Q: The target is the ribosomal-processing cysteine protease Prp from Fusibacter, possibly just one domain of it: MIKVIFATARNHFSGIKVTGHAYSDEPGRDLVCAAVSTLSQTLLNAIEVVGKIPEEEMLCQVEKGYLKFSIDSKWQSDSLDLVFKTILIGIEGIERTYPEYVKHIIKEVHEDVENF

The starting design is a 94-residue minibinder: NNSSFSMSIEDLEVFFTSAYGAITLAADIASDDFTEEQREEMEDAMDYARDKFNEIIEARRAAGEEEASAAEVRAVLNLIISLLNLLRRIAREN

Predicted starting complex, target first:
């Protein structure tokens, strides 16, 4: 199961976590993993470019089958929200096609934007 | 075997529009920092990716098919990856 969590804080998007997207020997699942990974990578690159966020402020953890990214509240904006929403639409499309392989939630974070 | 997992043309369009839209938005916002050569390179790559995507979609629609093959989905993923690599390279150069 690929799990995608979009985090929000103070009424703006603040991050994304993706787990379980490592390629497998199972035929066809690698295509779904590749699609989710592509959208996740698009999100990270677009947020950095749009927000002009210094590399050290990109709070990103990447390992095989695990990606977590968050931004501090000072970087949140409507422009970044638009990027997040654009990618969320893509994730929702993959989930609709492959509901047994992909599930997403949106989680509100209150104190620590990395805590999700 | 990716042939057992395919995407509908509608879902592939949503996927491409999502990724392509985010990339074009990022490139538009950052374009003031690009050189003339970098702008032209990014625009040409975006046009190529859009045109190639449309060729894939129109070919499937002309065939009366509602699903893209695994090979076609992989081709669309590669179009997006190429754009991302280009955007990262240009952003790092500035």
């Amino acid at each position: 199961m690929i799990k995608v969590i979009f985090a929000t804080a103070r009424n703006h998007f603040s991050g994304i976590k993706v787990t379980g997207h490592a390629y497998s020997d199972e035929p066809g699942r690698d295509l779904v993993c590749a699609a989710v990974s592509t959208l996740s990578q698009t999100l990270l690159n677009a947020i950095e470019v749009v927000g002009k966020i210094p590399e050290e402020e990109m709070l990103c953890q990447v390992e095989k089958g695990y990606l977590k990214f968050s931004i501090d509240s000072k970087w949140q904006s409507d422009s970044l929200d638009l990027v997040f929403k654009t990618i969320l639409i893509g994730i929702e499309g993959i989930e609709r096609t492959y509901p047994e392989y992909v599930k997403h939630i949106i989680k509100e974070v209150h104190e620590d934007v990395e805590n999700f | 075997n990716n042939s057992s997992f395919s995407m509908s043309i509608e879902d592939l369009e949503v996927f491409f529009t999502s990724a392509y839209g985010a990339i074009t938005l990022a490139a538009d916002i950052a374009s003031d920092d690009f050189t003339e050569e970098q702008r032209e390179e990014m625009e040409d790559a975006m046009d190529y990716a859009r045109d190639k995507f449309n060729e894939i979609i129109e070919a499937r629609r002309a065939a009366g098919e509602e699903e893209a093959s695994a090979a076609e989905v992989r081709a669309v993923l590669n179009l997006i990856i190429s754009l991302l690599n280009l955007l990262r390279r240009i952003a790092r150069e500035n």

Where do they meet?

A: The binder's first and third helices lie against a mostly helical target surface, including A35, T38, L39, T42, A46, V49, L82 and T86. Its N-terminal stretch reaches target G28 and Y98. All structures and changes in binding here are predictions, not measurements.

Q: Binder I80, in the third helix, packs against target T38. Could swapping I to A at position 80 weaken the interaction?

A: Unlikely; predicted binding stays similar. Alanine only grazes T38, while binder L84 picks up target N45. The larger side chain seems dispensable, but the running best stays unchanged, as after any tie.

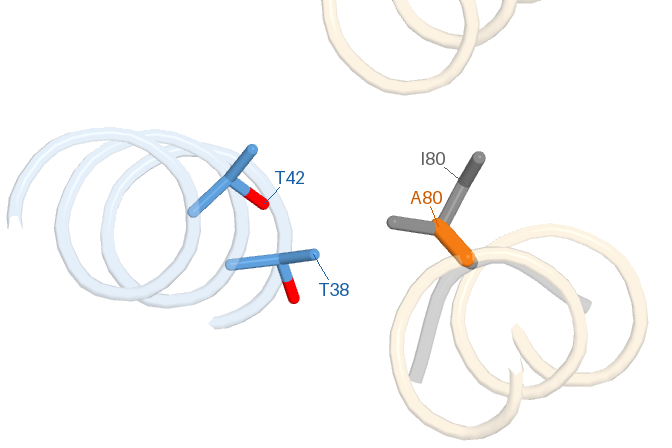
I to A at position 80 beside target T38 and T42, with the old side chain gray, the new one orange and target residues blue. The close-ups each come from a single predicted structure, whose polar contacts are dashed; the description keeps to bonds found in a majority of the models.

Q: Binder R88 rests on target N45. Compared with the running best, does R to V at position 88 improve binding?

A: No, modelled binding is on a par. Valine also rests on N45, so this contact apparently needs neither length nor charge.

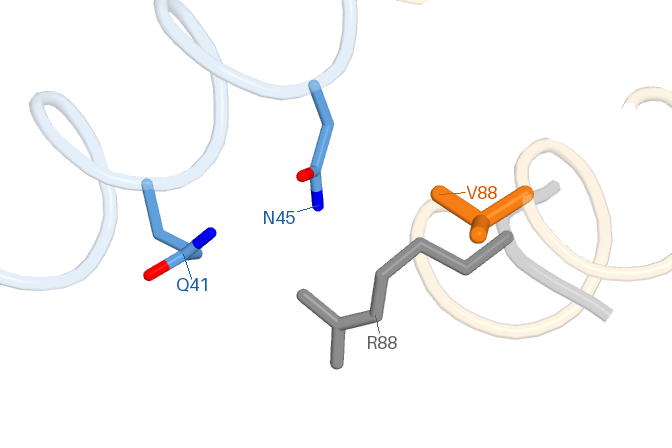
R to V at position 88, with target Q41 and N45.

Q: Binder N1 has no steady target contact. Would N to V at position 1 outcompete the running best?

A: Plausibly not; the predictions are evenly matched. Valine finds no lasting partner either, and binder V73 loses its packing on target L31 at no apparent cost.

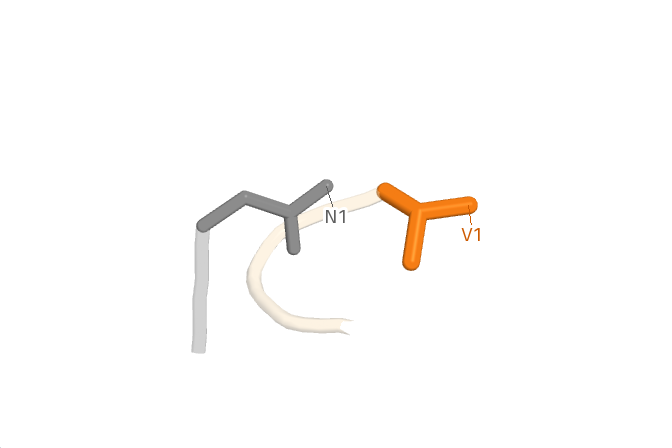
N to V at position 1, with the old binder laid onto the new pose and no target residue close enough to draw.

Q: Binder L25, in the first helix, packs against target L82. Any binding benefit from L to E at position 25?

A: None. It's a predicted liability, and the binder cannot be placed with confidence. A likely reason is that a charged carboxylate gives up water to sit against a nonpolar patch, with nothing in return.

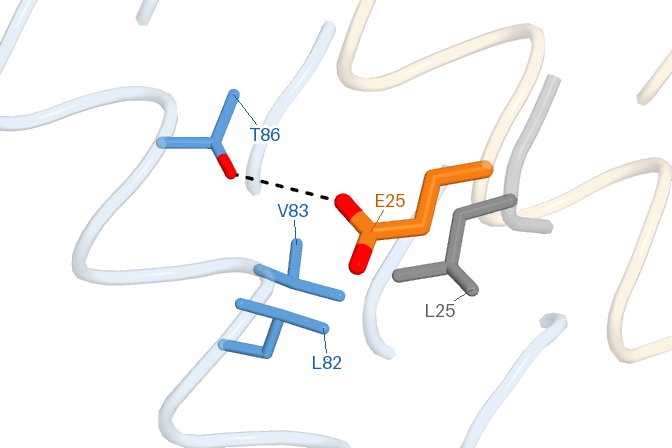
L to E at position 25, with target L82, V83 and T86.

Q: Binder S8, in the short strand, makes no lasting target contact. Could S to P at position 8 weaken the interaction?

A: Unlikely; it is predicted to strengthen it. Proline packs against target T97, and its ring may also stiffen the backbone leading into the first helix. This becomes the running best.

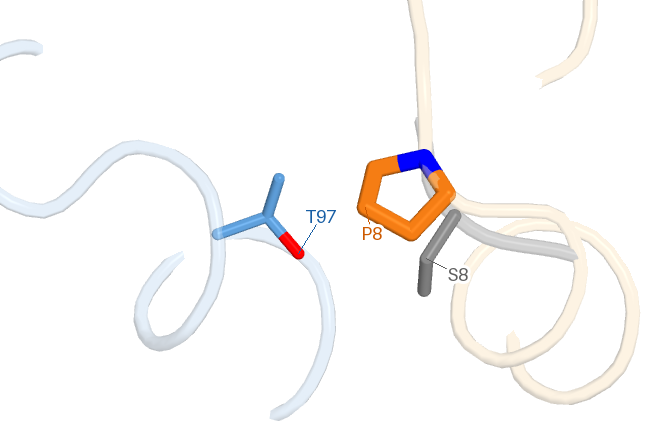
S to P at position 8, with target T97.

Q: Binder F5, in a loop, now lies against target G28, L31 and Y98. Does F to Y at position 5 bind better than the running best?

A: No, computed binding is level. Tyrosine only brushes target P27, G28 and L31, which suggests that snug packing here is not essential.

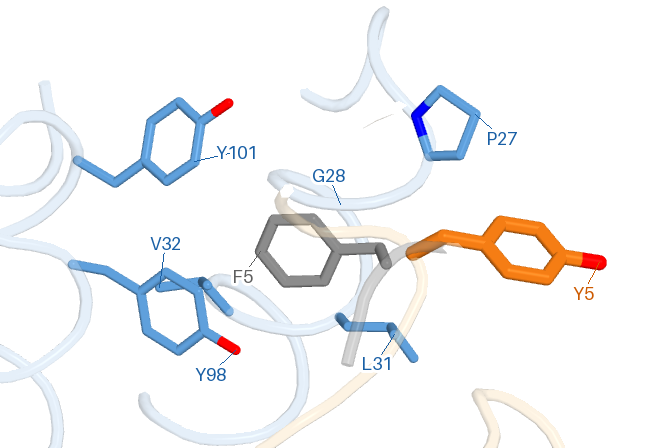
F to Y at position 5, with target P27, G28, L31, Y98 and their neighbors.

Q: Binder A70 just reaches target L31. Would A to V at position 70 outcompete the running best?

A: Plausibly not; they are modelled as equals. Valine holds no steady contact, though binder N2 settles on target P27. Position 70 seems peripheral.

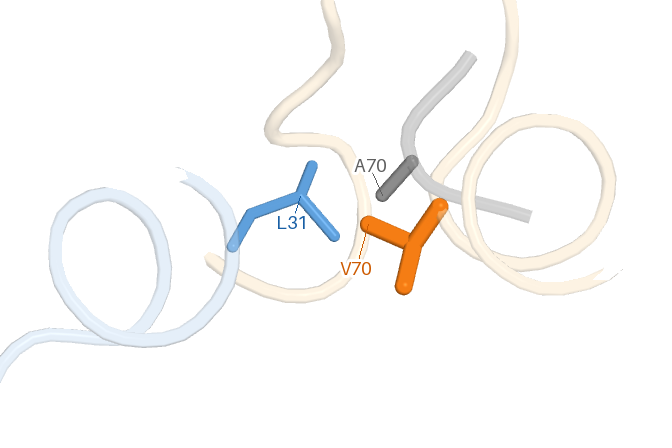
A to V at position 70, with target L31.

Q: Binder D33 forms a salt bridge with target K52. Any benefit from D to Q at position 33?

A: No predicted benefit, no harm. Glutamine lies against K52 without the charge pairing. Salt bridges at an interface's edge often add little, because water competes for both partners.

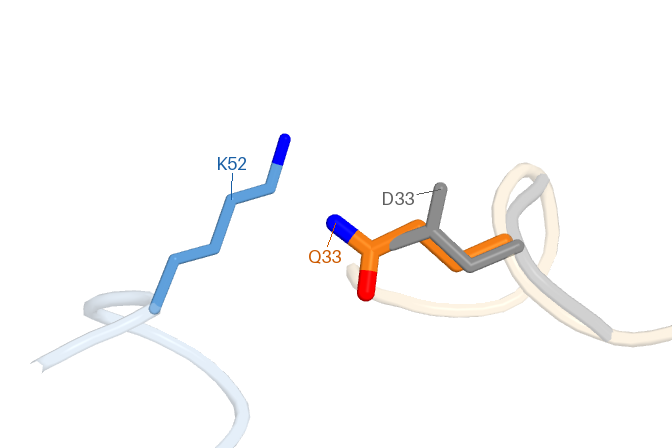
D to Q at position 33, with target K52.

Q: Binder F15 packs against target A35, T38 and L39. Could F to I at position 15 weaken the interaction?

A: Unlikely; it should stay similar in the predictions. Isoleucine meets target A35 and I94, while binder L77 takes up T38. Nonpolar bulk appears to suffice without a ring.

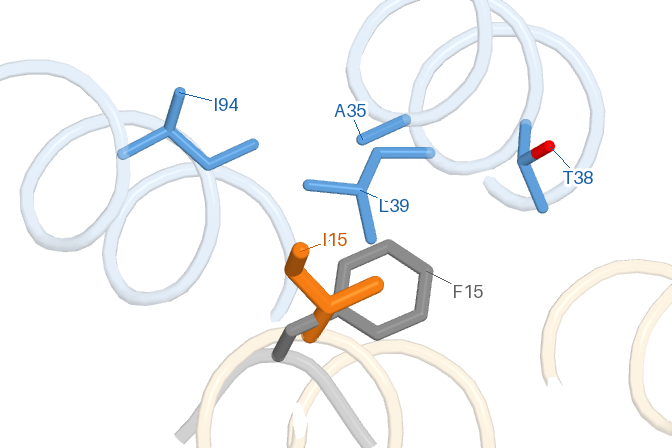
F to I at position 15, with target A35, T38, L39 and I94.

Q: Binder S18 hydrogen-bonds to the backbone of target T86. Does S to L at position 18 improve on the running best?

A: No, predicted binding falls sharply. Leucine packs on target T86 and I89, and binder N2 and R92 gain contacts with target P27 and E55. But binder A22, I23 and L25 lose their packing on target I87, T42 and V83, respectively. Leucine probably props the first helix away from the surface.

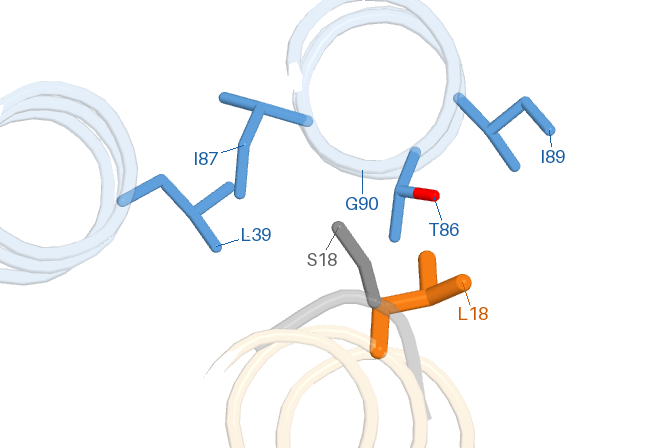
S to L at position 18, with target L39, T86, I87, I89 and G90.

Q: Binder A19 lightly touches target L39 and T42. Would A to M at position 19 outcompete the running best?

A: No, it is predicted to lose by a wide margin, and no reliable bound arrangement emerges. Alanine's light contact probably reflects a close fit with no room for methionine.

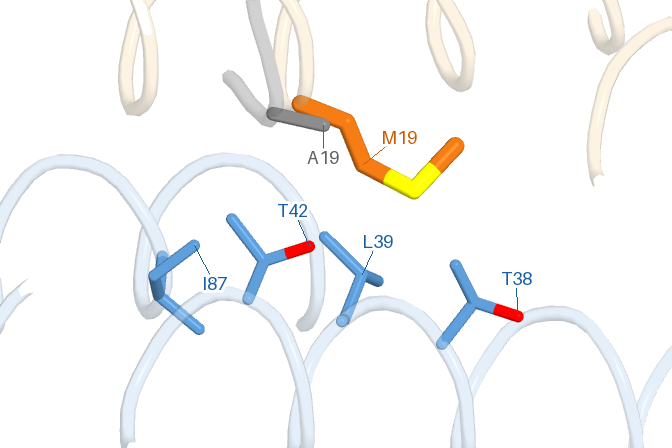
A to M at position 19, with target T38, L39, T42 and I87.

Q: Binder V73 grazes target L31. Any benefit from V to E at position 73?

A: None; modelled binding is weaker. Glutamate does pack against L31, but that puts a charge beside a greasy side chain, which may cost more than the contact earns.

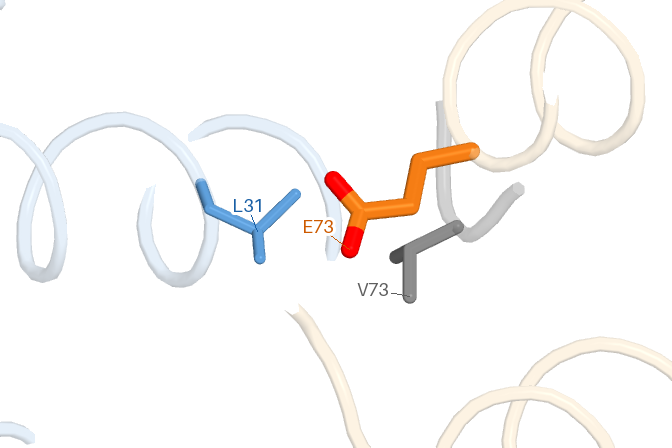
V to E at position 73, with target L31.

Q: Binder S18 still has its hydrogen bond to the target T86 backbone. Could S to A at position 18 weaken the interaction?

A: Unlikely; the prediction is stronger binding. Alanine sits lightly among target L39, T86, I87 and G90. Taken with the leucine result, this suggests a cramped, largely nonpolar spot, where a methyl fits well and spares the cost of burying a hydroxyl. The swap joins P8 in the running best.

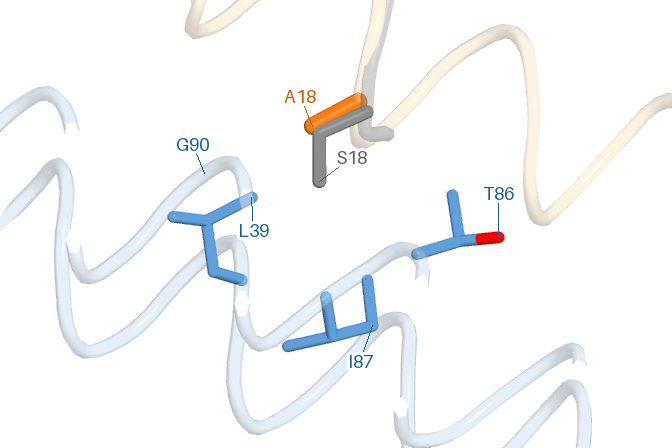
S to A at position 18, with target L39, T86, I87 and G90.

Q: Binder V14 skims target I89 and G93. Does V to Y at position 14 bind better than the running best?

A: No, computed binding declines. Tyrosine packs on I89 and binder N2 hydrogen-bonds to the target G28 backbone, but binder A22 loses target T86 and I87. The ring may nudge the helix out of its seat.

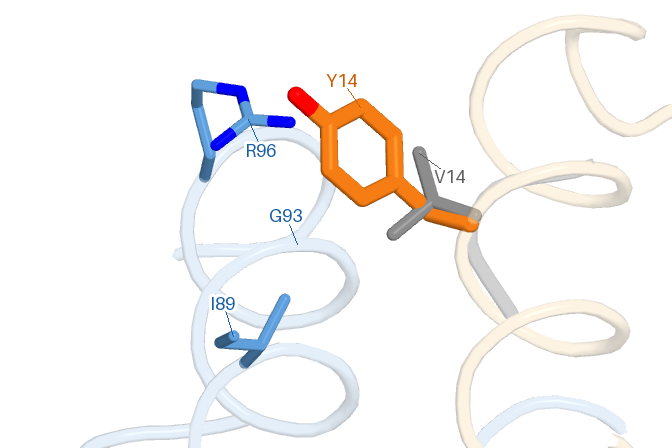
V to Y at position 14, with target I89, G93 and R96.

Q: Binder A26 sits against target A46. Would A to L at position 26 outcompete the running best?

A: No, it is expected to lose heavily, and where it would sit becomes uncertain. Two facing alanines let helices approach closely, and leucine likely prevents that.

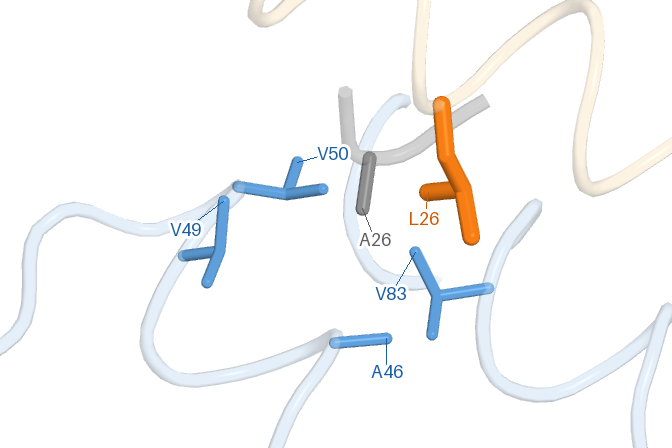
A to L at position 26, with target A46, V49, V50 and V83.

Q: Binder L84, in the third helix, packs on target Q41 and T42. Any benefit from L to N at position 84?

A: Yes, a large predicted benefit. Asparagine keeps the packing on T42 and adds a hydrogen bond to it. Elsewhere, binder S6 gains a backbone hydrogen bond to target Y98, while binder A22 loses target T86. An amide probably suits this polar patch better than leucine does, and the swap enters the running best.

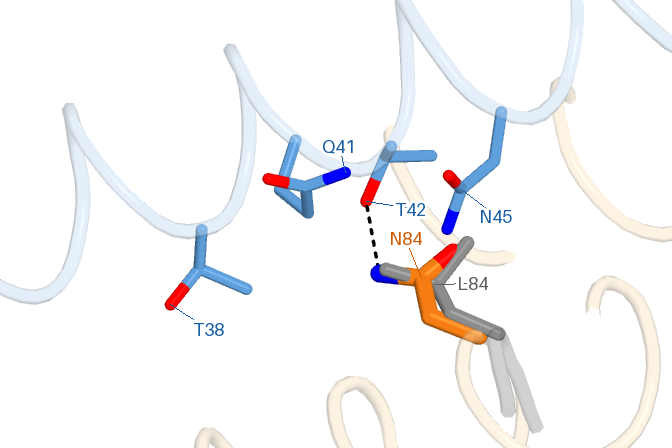
L to N at position 84, with target T38, Q41, T42 and N45.

Q: Binder I81 now only brushes target T38. Could I to F at position 81 weaken the interaction?

A: Unlikely; predicted binding should stay similar. Phenylalanine makes no steady target contact, so this position seems to contribute little.

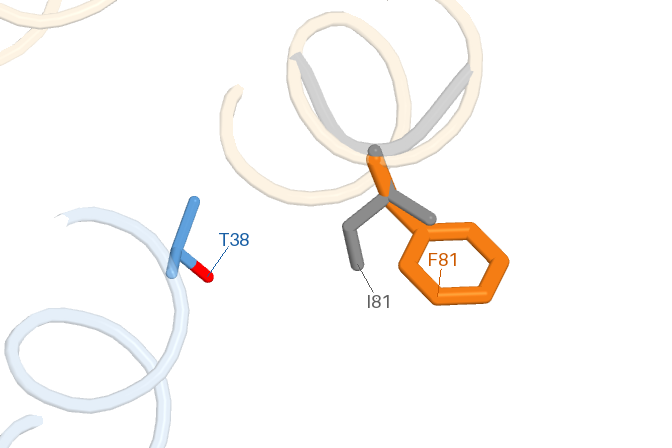
I to F at position 81, with target T38.

Q: Which design is best overall?

A: The one carrying S to P at position 8, S to A at position 18 and L to N at position 84. Its interface is modelled with confidence, and it is predicted to bind far better than the starting design.

Its sequence is: NNSSFSMPIEDLEVFFTAAYGAITLAADIASDDFTEEQREEMEDAMDYARDKFNEIIEARRAAGEEEASAAEVRAVLNLIISLNNLLRRIAREN

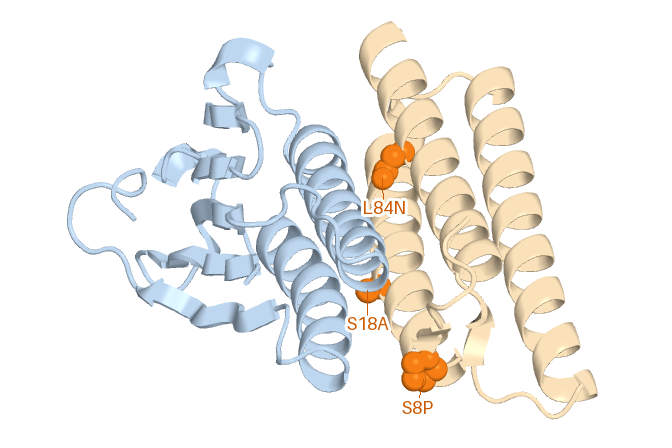
The whole final complex, with the target pale blue, the binder pale orange and side chains that differ from the start as orange spheres.

Q: What does this target want from a binder?

A: The predictions favor a closely seated first helix, with alanine at binder positions 18, 19 and 26, facing target T86, L39 and A46. Around these, they favor nonpolar side chains: phenylalanine or isoleucine at 15 against target A35, and leucine at 25 against target L82. Proline at binder position 8 suits target T97, and asparagine at 84 offers target T42 a hydrogen-bonding partner.

Binder positions 1, 5, 33, 70, 80, 81 and 88 each tolerate the one swap tried. The predictions argue against added bulk at binder positions 14, 18, 19 and 26, and against glutamate at 25 or 73, beside the target's leucines.